# Side-chain preferences of an antibody interface with a bacterial coiled coil protein

The target was a coiled coil domain-containing protein from Acidobacteriota. Its site spanned two helical stretches, one near each end of the chain, where hydrophobic surface lay between charged side chains. The binder was an antibody Fv. Structures were computed and each effect was judged from the predicted interface, with nothing measured in a laboratory.

Target sequence: MFEKRKAYESNLEAQLAMWKADIDVLRAKAGRAEVSAKVQYDKTIDSLERTHAEAGQRLHSLQEAGDETWESLKTGTEKAWTELRDLFHHSRGKH

Starting design: VH: EVQLLESGGGLVQPGGSLRLSCAASGFPFDKRLMNWVRQAPGKGLEWVSSILFDDGNTYYADSLKGRFTISRDNSKNTLYLQMNSLRAEDTAVYYCARNQMMALDIWGQGTLVTVSS VL: QSVLTQPPSASGTPGQRVTISCTGTSSDIGYDDDVSWYQQLPGTAPKLLIYGNDERASGVPNRFSGSKSGTSASLAISGLRSEDFADYYCGTSEFFDFIWVFGGGTRLEIK

Here is the predicted structure of the unmutated complex.
């Protein structure tokens, strides 16, 4: 239980860090974008950063939870990860 | 501008060891996950290992049986693969590759490792 | 165990459209797993074509497109050109892991 729980949380933490690094790439790209595209990039990146921060808060709550609460928080945490991933798909240059 | 350059390949006898290097330039190396992927002559791509931002988080293909160690030196922008107890089936071109946006978006040119008597 | 199956070869004539399939078991290509596609010209390193199931990498012509449905992914190449002669690989990384699995590769010939 705790061994699998710790591995699961560690993988989520690593995924979150990887997405943060990808958001930083998008921000640097937006800083070099043509004026006509910059507004759209800025709005998209703001949304990604807010969603990433929310996912981080959910992971923190998951990591502090007792075993019974952990199971109930897991589903909401996975939903937040799915939402962030979907935002990335929509933001990576889809027309 | 973004480049990865592998080195350290060569001919080695079965049971021997070899250390591969991958020099990175043109991007913040310490902020990217890195991979080794190999390709035996005439064969397809086979993932070997991944490393996160430091040596504390490493992942390996089951087929390696603990013979390989991935590491990185972020101060030198360099990725490494230590290969021990080499076998004939380890003969391949070894590529390093950067992970970005859940894909291997930049690859080096590869370095050939030949394991033969 | 984890295996991505691609046809070993495909062919077409200039101007035609070809599709290359990539099929996994339910554990390899699930709803949450992104598929990427790589082109390897003879004697060269692989090059990313498609990421995120259907996003083109920078500099990749729009005649390359990707899609995913269930446990299957497809790379479509329209308007075939002689320079499209290459091996094409699909690859996935699991949602909670940083491990990779590649398909066996498809040799595309333009006749």
């Amino acid at each position: 239980m705790f061994e699998k729980r710790k591995a699961y949380e560690s993988n989520l933490e690593a995924q979150l860090a990887m997405w943060k690094a990808d958001i930083d790439v998008l921000r640097a790209k937006a800083g070099r974008a043509e004026v006509s595209a910059k507004v759209q990039y800025d709005k998209t990146i703001d949304s990604l950063e807010r969603t990433h921060a929310e996912a981080g808060q959910r992971l923190h709550s998951l990591q502090e939870a007792g075993d019974e609460t952990w199971e109930s928080l897991k589903t909401g945490t996975e939903k937040a990860w799915t939402e962030l991933r979907d935002l990335f798909h929509h933001s990576r240059g889809k027309h | 501008e973004v480049q990865l350059l592998e080195s350290g390949g060569g001919l080695v006898q079965p049971g021997g060891s070899l250390r591969l290097s991958c020099a990175a330039s043109g991007f913040p190396f310490d902020k990217r996950l890195m991979n080794w992927v190999r390709q035996a002559p005439g064969k397809g791509l086979e993932w070997v290992s991944s490393i996160l931002f430091d040596d504390g988080n490493t992942y390996y293909a089951d087929s390696l049986k603990g013979r390989f160690t991935i590491s990185r030196d972020n101060s030198k922008n360099t990725l490494y693969l230590q290969m021990n107890s080499l076998r004939a089936e380890d003969t391949a071109v070894y590529y390093c590759a950067r992970n970005q946006m859940m894909a291997l978006d930049i690859w080096g040119q590869g370095t050939l490792v030949t394991v033969s008597s | 165990q984890s295996v991505l199956t691609q046809p070993p070869s495909a062919s077409g004539t200039p101007g035609q459209r070809v599709t290359i399939s990539c099929t996994g078991t339910s554990s390899d290509i699930g709803y949450d797993d992104d598929v990427s596609w790589y082109q390897q010209l003879p004697g060269t390193a692989p090059k990313l074509l498609i990421y995120g199931n259907d996003e083109r990498a920078s500099g990749v012509p729009n005649r390359f497109s990707g899609s995913k449905s269930g446990t299957s992914a497809s790379l479509a190449i329209s308007g075939l050109r002689s320079e499209d002669f290459a091996d094409y690989y699909c690859g996935t990384s699991e949602f909670f892991d940083f491990i990779w699995v590649f398909g066996g590769g498809t040799r595309l010939e333009i006749k």

Numbering is sequential along each chain, and binder residues are marked heavy or light. In the starting model, the heavy chain followed the target from Asn11 to Leu26, covering Met18 and pairing with Asp22. The light chain reached from target Tyr8 and Leu12 across to Trp81, Arg85, His89 and Arg92. Each variant was built on the best design so far and compared with it.

## Heavy CDR3 and the surrounding loops

The first variant combined heavy Gln100→Arg + light Asp54→Gln. The original glutamine rested on target Val25, while the aspartate grazed target Lys94. Predicted affinity fell, and the starting design was kept. The variant could not be placed reliably, so its contacts offered no explanation.

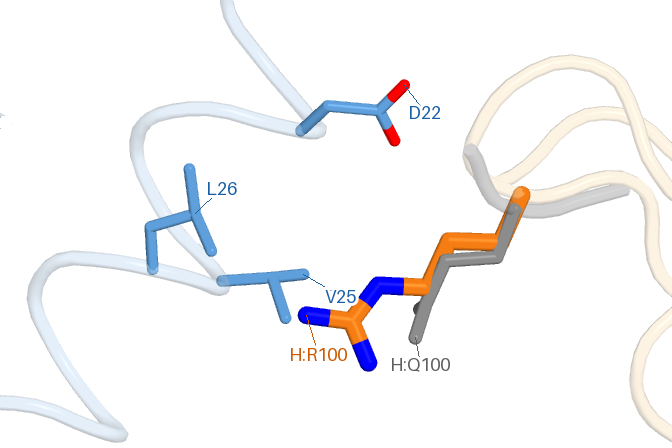
Heavy Gln100→Arg, laid onto the earlier pose near target Asp22, Val25 and Leu26, with the old side chain gray, the new one orange and the target's residues blue. These views use one predicted model apiece and draw its polar contacts as dashes; only those that persist from model to model count as bonds in the text.

In heavy Asp55→Asn + heavy Met101→Phe, the aspartate had no lasting contact, whereas the methionine lay against target Asp22, Leu26 and Arg92 and hydrogen-bonded to Asp22 through its backbone. The pair was predicted to be helpful and was carried forward. Heavy Phe101 kept that bond and covered Asp22, Val25 and Leu26. A flat ring plausibly suited this aliphatic patch, although neither substitution was tested alone.

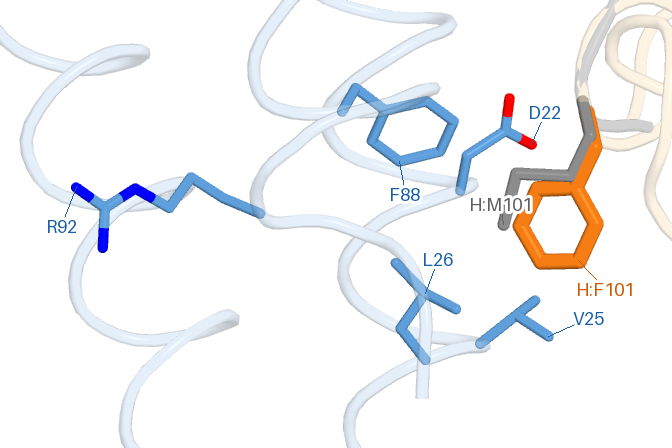
Heavy Met101→Phe among target Asp22, Val25, Leu26 and Arg92.

Heavy Phe101→Lys + light Phe95→Tyr altered that ring and another, which met target Trp81 while its backbone bonded to Gln15. Predicted affinity fell sharply, and both were discarded. No dependable pose emerged. A charge on the Val25 and Leu26 patch may have been costly, but so may the added hydroxyl.

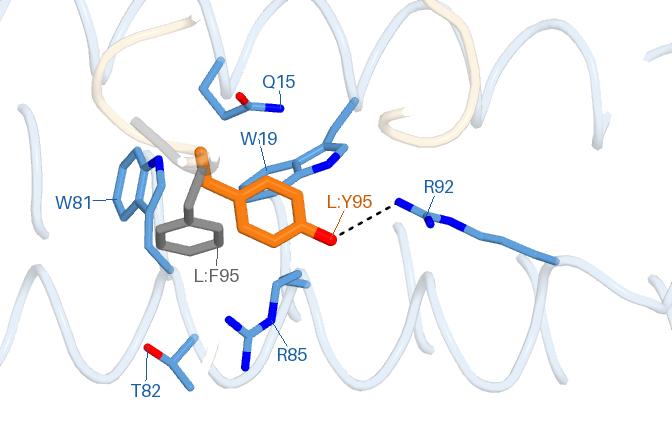
Light Phe95→Tyr near target Gln15, Trp19, Trp81 and Arg85.

Light Tyr31→Leu replaced a residue that only brushed target Thr82. It was predicted to be harmless but brought no advantage and was not kept. The leucine skimmed target Arg85, suggesting a peripheral position, and heavy Phe101 gained a backbone hydrogen bond to target Arg92.

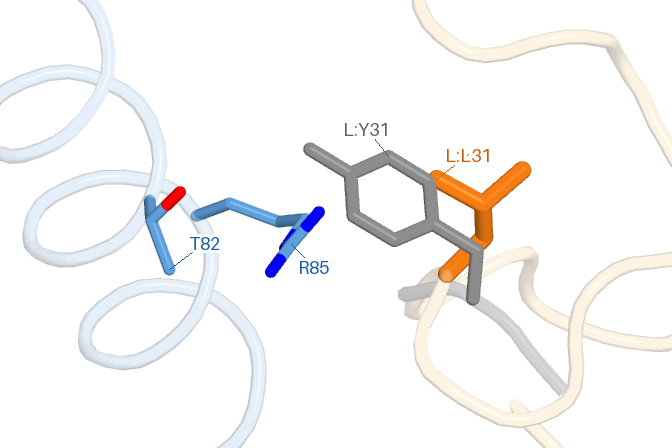
Light Tyr31→Leu beside target Thr82 and Arg85.

Next came heavy Phe101→His + light Asp34→Glu. The phenylalanine covered target Val25 and Leu26, and the aspartate formed a salt bridge with target Arg85 and a hydrogen bond with His89. The combination was predicted to be very harmful and was dropped. With no trustworthy pose, a more polar ring and a longer acid both remained possible causes.

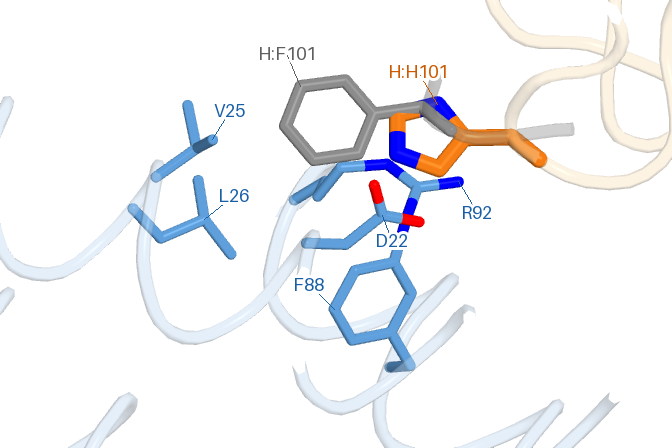
Heavy Phe101→His with target Asp22, Val25 and Leu26.

Heavy Arg32→Ala + heavy Leu33→Phe changed neighbors in CDR1. The arginine paired with target Asp22 and bonded to the backbone of Ala21, while the leucine touched target Met18. Predicted affinity fell, so neither was retained. The pose was uncertain, but a lost salt bridge or crowding at Met18 could have been responsible.

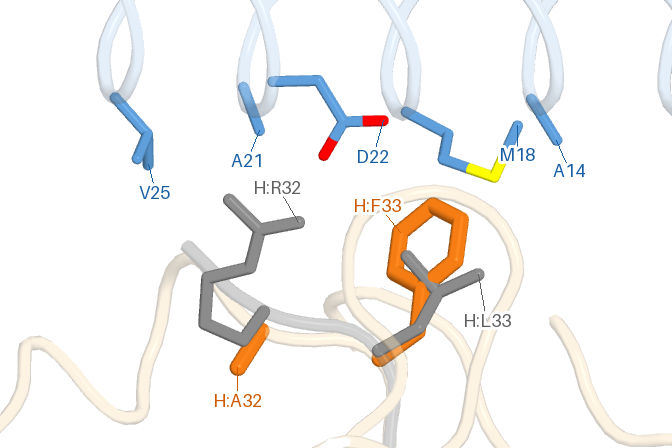
Heavy Arg32→Ala + heavy Leu33→Phe facing target Met18, Ala21 and Asp22.

Light Asp54→Trp + light Asp97→Leu replaced two acids, the first now paired with target Lys94 and the second without a stable partner. This variant was predicted to be harmful and was set aside. The tryptophan leaned on Lys94, and light Phe96 gained contact with target Trp81. Packing may have been a poor exchange for the salt bridge, though the leucine's share was unknown.

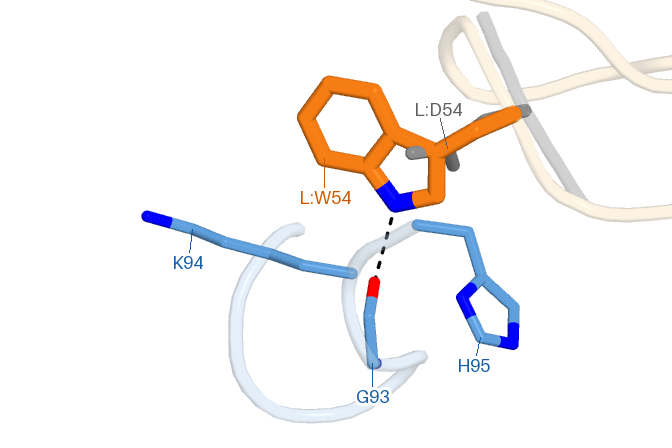
Light Asp54→Trp near target Gly93, Lys94 and His95.

In heavy Met102→Arg + light Glu55→Gln, the methionine had rested on target Met18 and the glutamate had grazed target His89 and Lys94. Predicted affinity was about level, and the variant was not adopted. The pose, however, changed. Heavy Arg102 touched Met18 and paired with target Asp22 but approached the like charge of target Arg92, while light Gln55 met target Val25 and hydrogen-bonded to target Arg32. Gains and losses may have cancelled in this different arrangement.

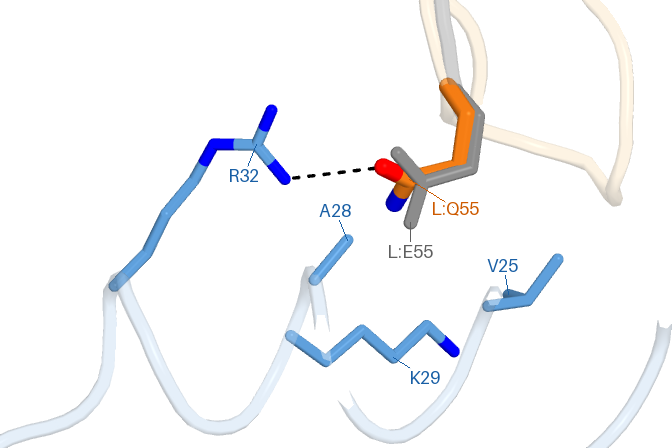
Light Glu55→Gln near target Val25, Lys29 and Arg32, with the old binder laid onto the new pose.

## The CDR2 loops and heavy CDR1

Heavy Asp54→Asn + light Glu55→Asp neutralized an acid with no consistent contact and shortened the one near target His89 and Lys94. Predicted affinity rose, making this the best design so far. Heavy Asn54 settled on target Ala14 and Ala17, while light Asp55 only skirted Arg92 and Gly93. Heavy Asn55 gained a hydrogen bond to target Ser10 and light Phe95 reached Trp19, although heavy Met102 left Met18. Closer seating of heavy CDR2 was a possible reason, but the substitutions were not separated.

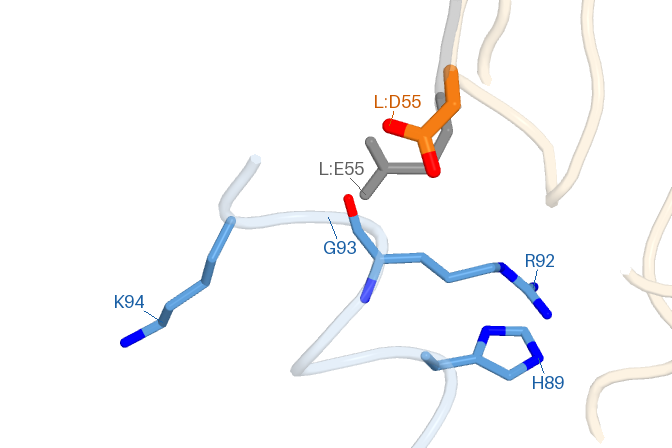
Light Glu55→Asp beside target His89, Arg92, Gly93 and Lys94.

Heavy Arg32→Ile changed only the residue that lay on target Ala21 and paired with Asp22. Predicted affinity dropped, and the arginine stayed. Isoleucine found no steady partner, though light Asp55 gained contact with target Arg92. Together with the earlier alanine variant, this suggested that the position needed reach and positive charge.

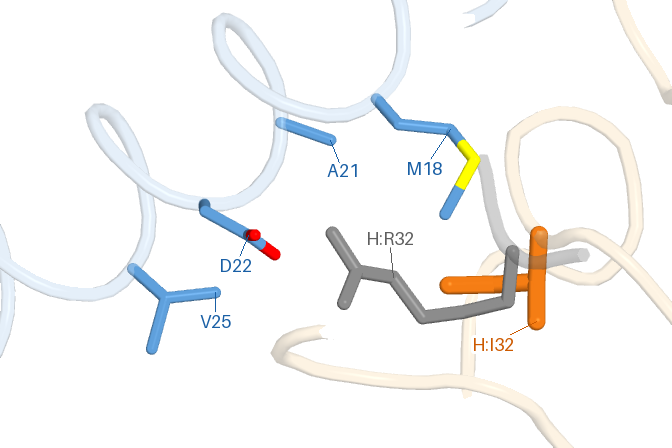
Heavy Arg32→Ile opposite target Ala21 and Asp22.

Light Asp55→Ser removed a charge at the fringe of target Arg92 and Gly93. The substitution was predicted to be harmless, without benefit, and aspartate remained. Serine made the same marginal contacts, implying that the acid mattered little here. Elsewhere, heavy Phe101 bonded to Arg92 and heavy Met102 regained target Met18, while light Phe95 lost Trp19.

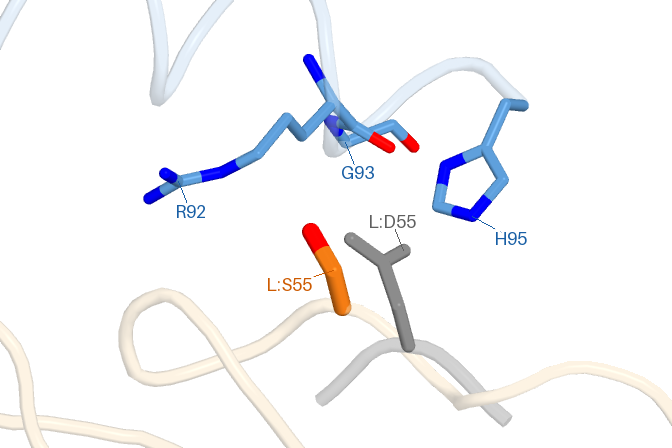
Light Asp55→Ser near target Arg92, Gly93 and His95.

## Light CDR3 and the surface around target Met18

Light Phe98→Met exchanged a ring lying on target Asn11, Ala14 and Met18 for a flexible chain. It was predicted to be helpful and was kept. Methionine touched the same residues, but heavy Leu52 now reached Met18 and heavy Met102 reached Met18 and Trp19. Heavy Asn54 lost Ala14, and heavy Asn55 its bond to target Ser10. The slimmer side chain probably let its neighbors close around Met18.

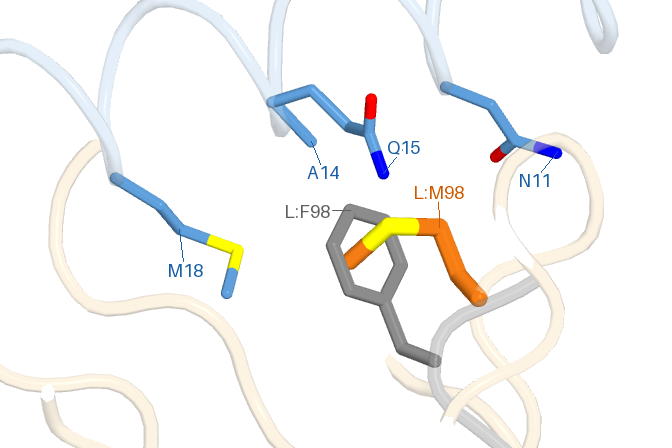
Light Phe98→Met among target Asn11, Ala14, Gln15 and Met18.

Heavy Leu33→Ala + light Phe95→Leu shrank two side chains. The leucine had touched target Met18, and the phenylalanine had met target Gln15, Trp19, Trp81, Thr82 and Arg85, with a backbone bond to Gln15. Predicted affinity rose, and both were carried forward. Heavy Ala33 still reached Met18, and light Leu95 still lay on Gln15, Trp19 and Trp81. Heavy Phe53, Asn54 and Tyr59 gained packing on target Ala21, Ala17 and Asn11 respectively, while heavy Met102 lost Met18. Less bulk at one or both positions may have let heavy CDR2 sit closer.

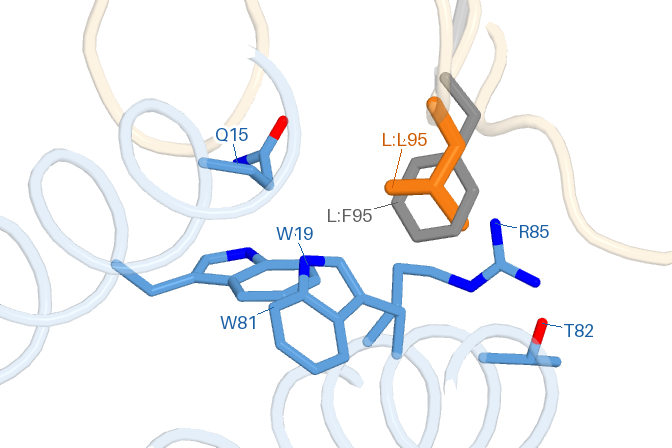
Light Phe95→Leu with target Gln15, Trp19, Trp81, Thr82 and Arg85.

Heavy Leu52→Met + heavy Asn54→Asp involved residues resting on target Ala14 and Ala17 respectively. Predicted to be helpful, the pair entered the best design so far. Heavy Met52 spanned Ala14 and Met18 as light Met98 withdrew from Met18, and heavy Asn55 bonded to target Ser10 and its backbone. The restored aspartate kept Ala17 but lay near the like charge of target Glu13. Improved packing and hydrogen bonding may have outweighed that repulsion.

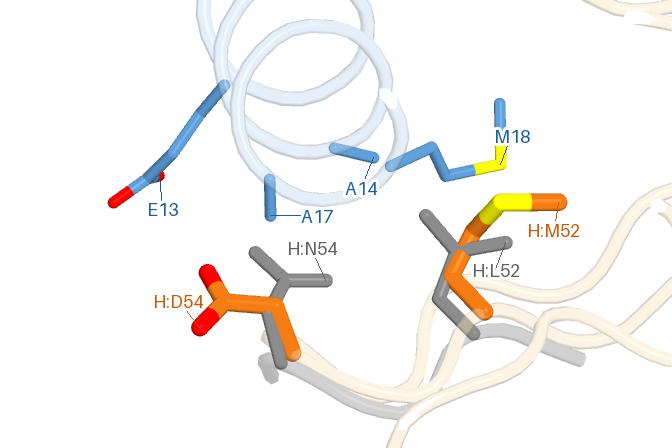
Heavy Leu52→Met + heavy Asn54→Asp along target Glu13, Ala14, Ala17 and Met18.

## The polar flanks and hydrophobic center

Light Asp34→Leu + light Asp55→Asn replaced acids that formed salt bridges with target Arg85 and Arg92 respectively, the former also bonding to His89. Predicted affinity hardly moved, and the acids were retained. Leucine lay against Arg85 and His89, asparagine made only faint contact, and light Leu95 reached Arg85. New packing perhaps compensated for the salt bridges, which often contribute little when exposed to water.

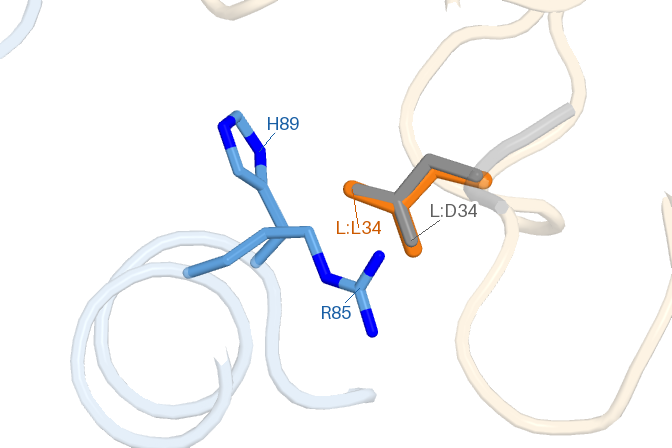
Light Asp34→Leu beside target Arg85 and His89.

In heavy Tyr59→Asp + light Gly52→Val, the tyrosine had both packed against and hydrogen-bonded to target Asn11, while the glycine scarcely reached target His89 and Arg92. A large fall in predicted affinity ruled the pair out. Valine touched His89 and light Met98 regained target Met18, but heavy Asp59 had no stable contact, and heavy Phe53 and Asp54 lost target Ala21 and Ala17. Heavy CDR2 seemed to have loosened, whether from losing the tyrosine or from added bulk across the interface.

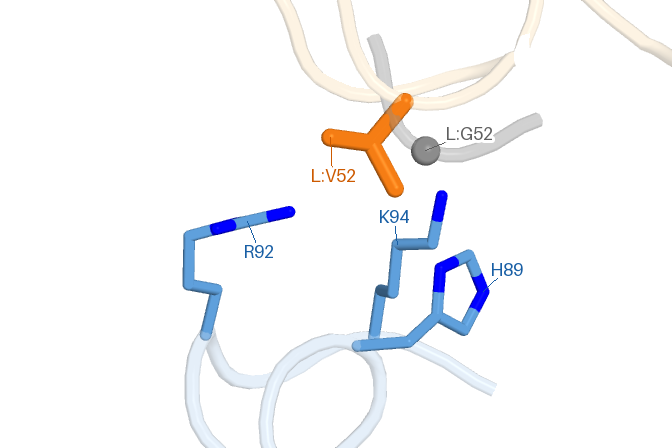
Light Gly52→Val near target His89, Arg92 and Lys94.

Heavy Met52→Tyr put a ring where methionine spanned target Ala14 and Met18. The change was predicted to be harmless but no improvement, so methionine stayed. Tyrosine covered the same residues, suggesting room for different hydrophobic shapes. Heavy Arg32, Asn99 and Phe101 gained packing elsewhere, while light Asp55 lost its packing on target Arg92.

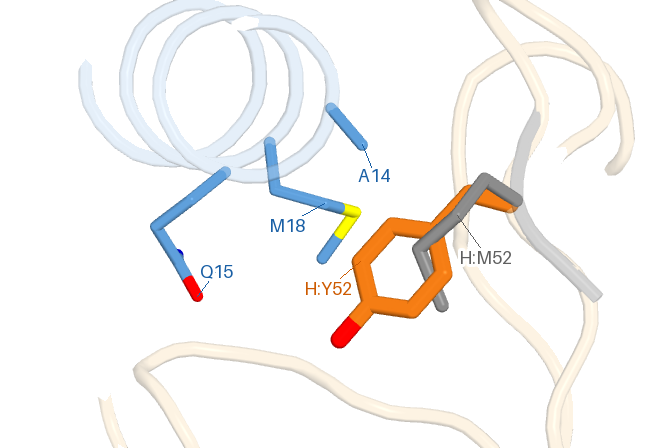
Heavy Met52→Tyr over target Ala14, Gln15 and Met18.

Heavy Phe101→Trp + light Leu95→Phe enlarged the ring on target Asp22, Val25 and Leu26 and the side chain on target Gln15, Trp19 and Trp81. The pair was predicted to be harmful and was rejected. Tryptophan kept the same contacts, while light Phe95 bonded to Gln15 through its backbone and touched Trp19, Trp81 and Arg85. Heavy Arg32 and Met102 gained contacts, but heavy Ala33 lost target Met18 and heavy Gln100 lost Val25. Extra bulk at either position may have disturbed the fit.

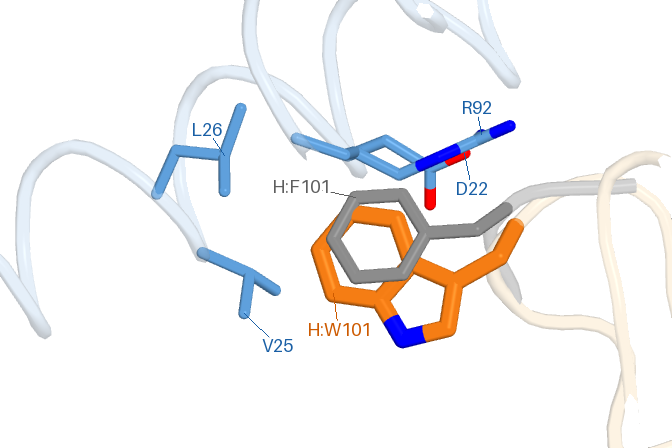
Heavy Phe101→Trp among target Asp22, Val25, Leu26 and Arg92.

## The interface as a whole

The best design overall was the one produced by heavy Leu52→Met + heavy Asn54→Asp, with predicted affinity far above the start and a confidently modelled interface. Its net substitutions were heavy Leu33→Ala + Leu52→Met + Asp55→Asn + Met101→Phe and light Glu55→Asp + Phe95→Leu + Phe98→Met.

Final design: VH: EVQLLESGGGLVQPGGSLRLSCAASGFPFDKRAMNWVRQAPGKGLEWVSSIMFDNGNTYYADSLKGRFTISRDNSKNTLYLQMNSLRAEDTAVYYCARNQFMALDIWGQGTLVTVSS VL: QSVLTQPPSASGTPGQRVTISCTGTSSDIGYDDDVSWYQQLPGTAPKLLIYGNDDRASGVPNRFSGSKSGTSASLAISGLRSEDFADYYCGTSELFDMIWVFGGGTRLEIK

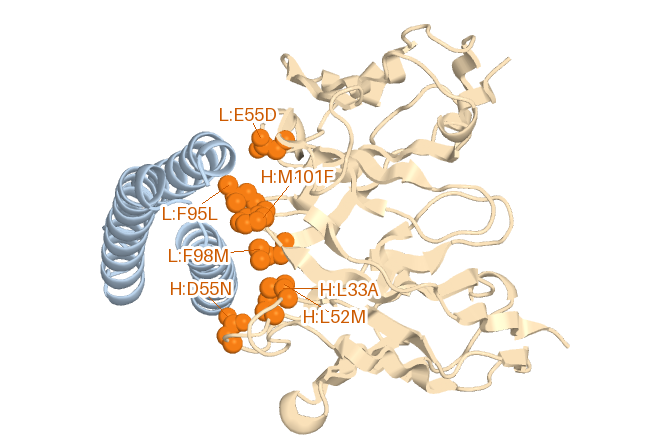
The final complex, with the target pale blue, the binder pale orange and side chains that differ from the start as orange spheres.

The predictions favored a hydrophobic center of moderate bulk: heavy Phe101 on target Val25 and Leu26, heavy Ala33 and either Met52 or Tyr52 at target Met18, and light Leu95 against target Trp19 and Trp81. Flexible light Met98, at target Asn11 and Gln15, was the only gain shown by a lone substitution. Heavy Phe53 and light Phe96 added aromatic contacts but were never varied.

Around this center, the predictions favored a positive heavy Arg32 opposite target Asp22, and hydrogen bonding from heavy Asn55 and Tyr59 to target Ser10 and Asn11. Acids at light 34 and 55 complemented target Arg85 and Arg92 but appeared replaceable.

The clearest change to avoid was loss of heavy Arg32. On the less certain evidence of paired substitutions, the predictions most disfavored lysine or histidine at heavy 101, and aspartate at heavy 59 together with valine at light 52. They also argued against enlarging heavy 101 and light 95 together.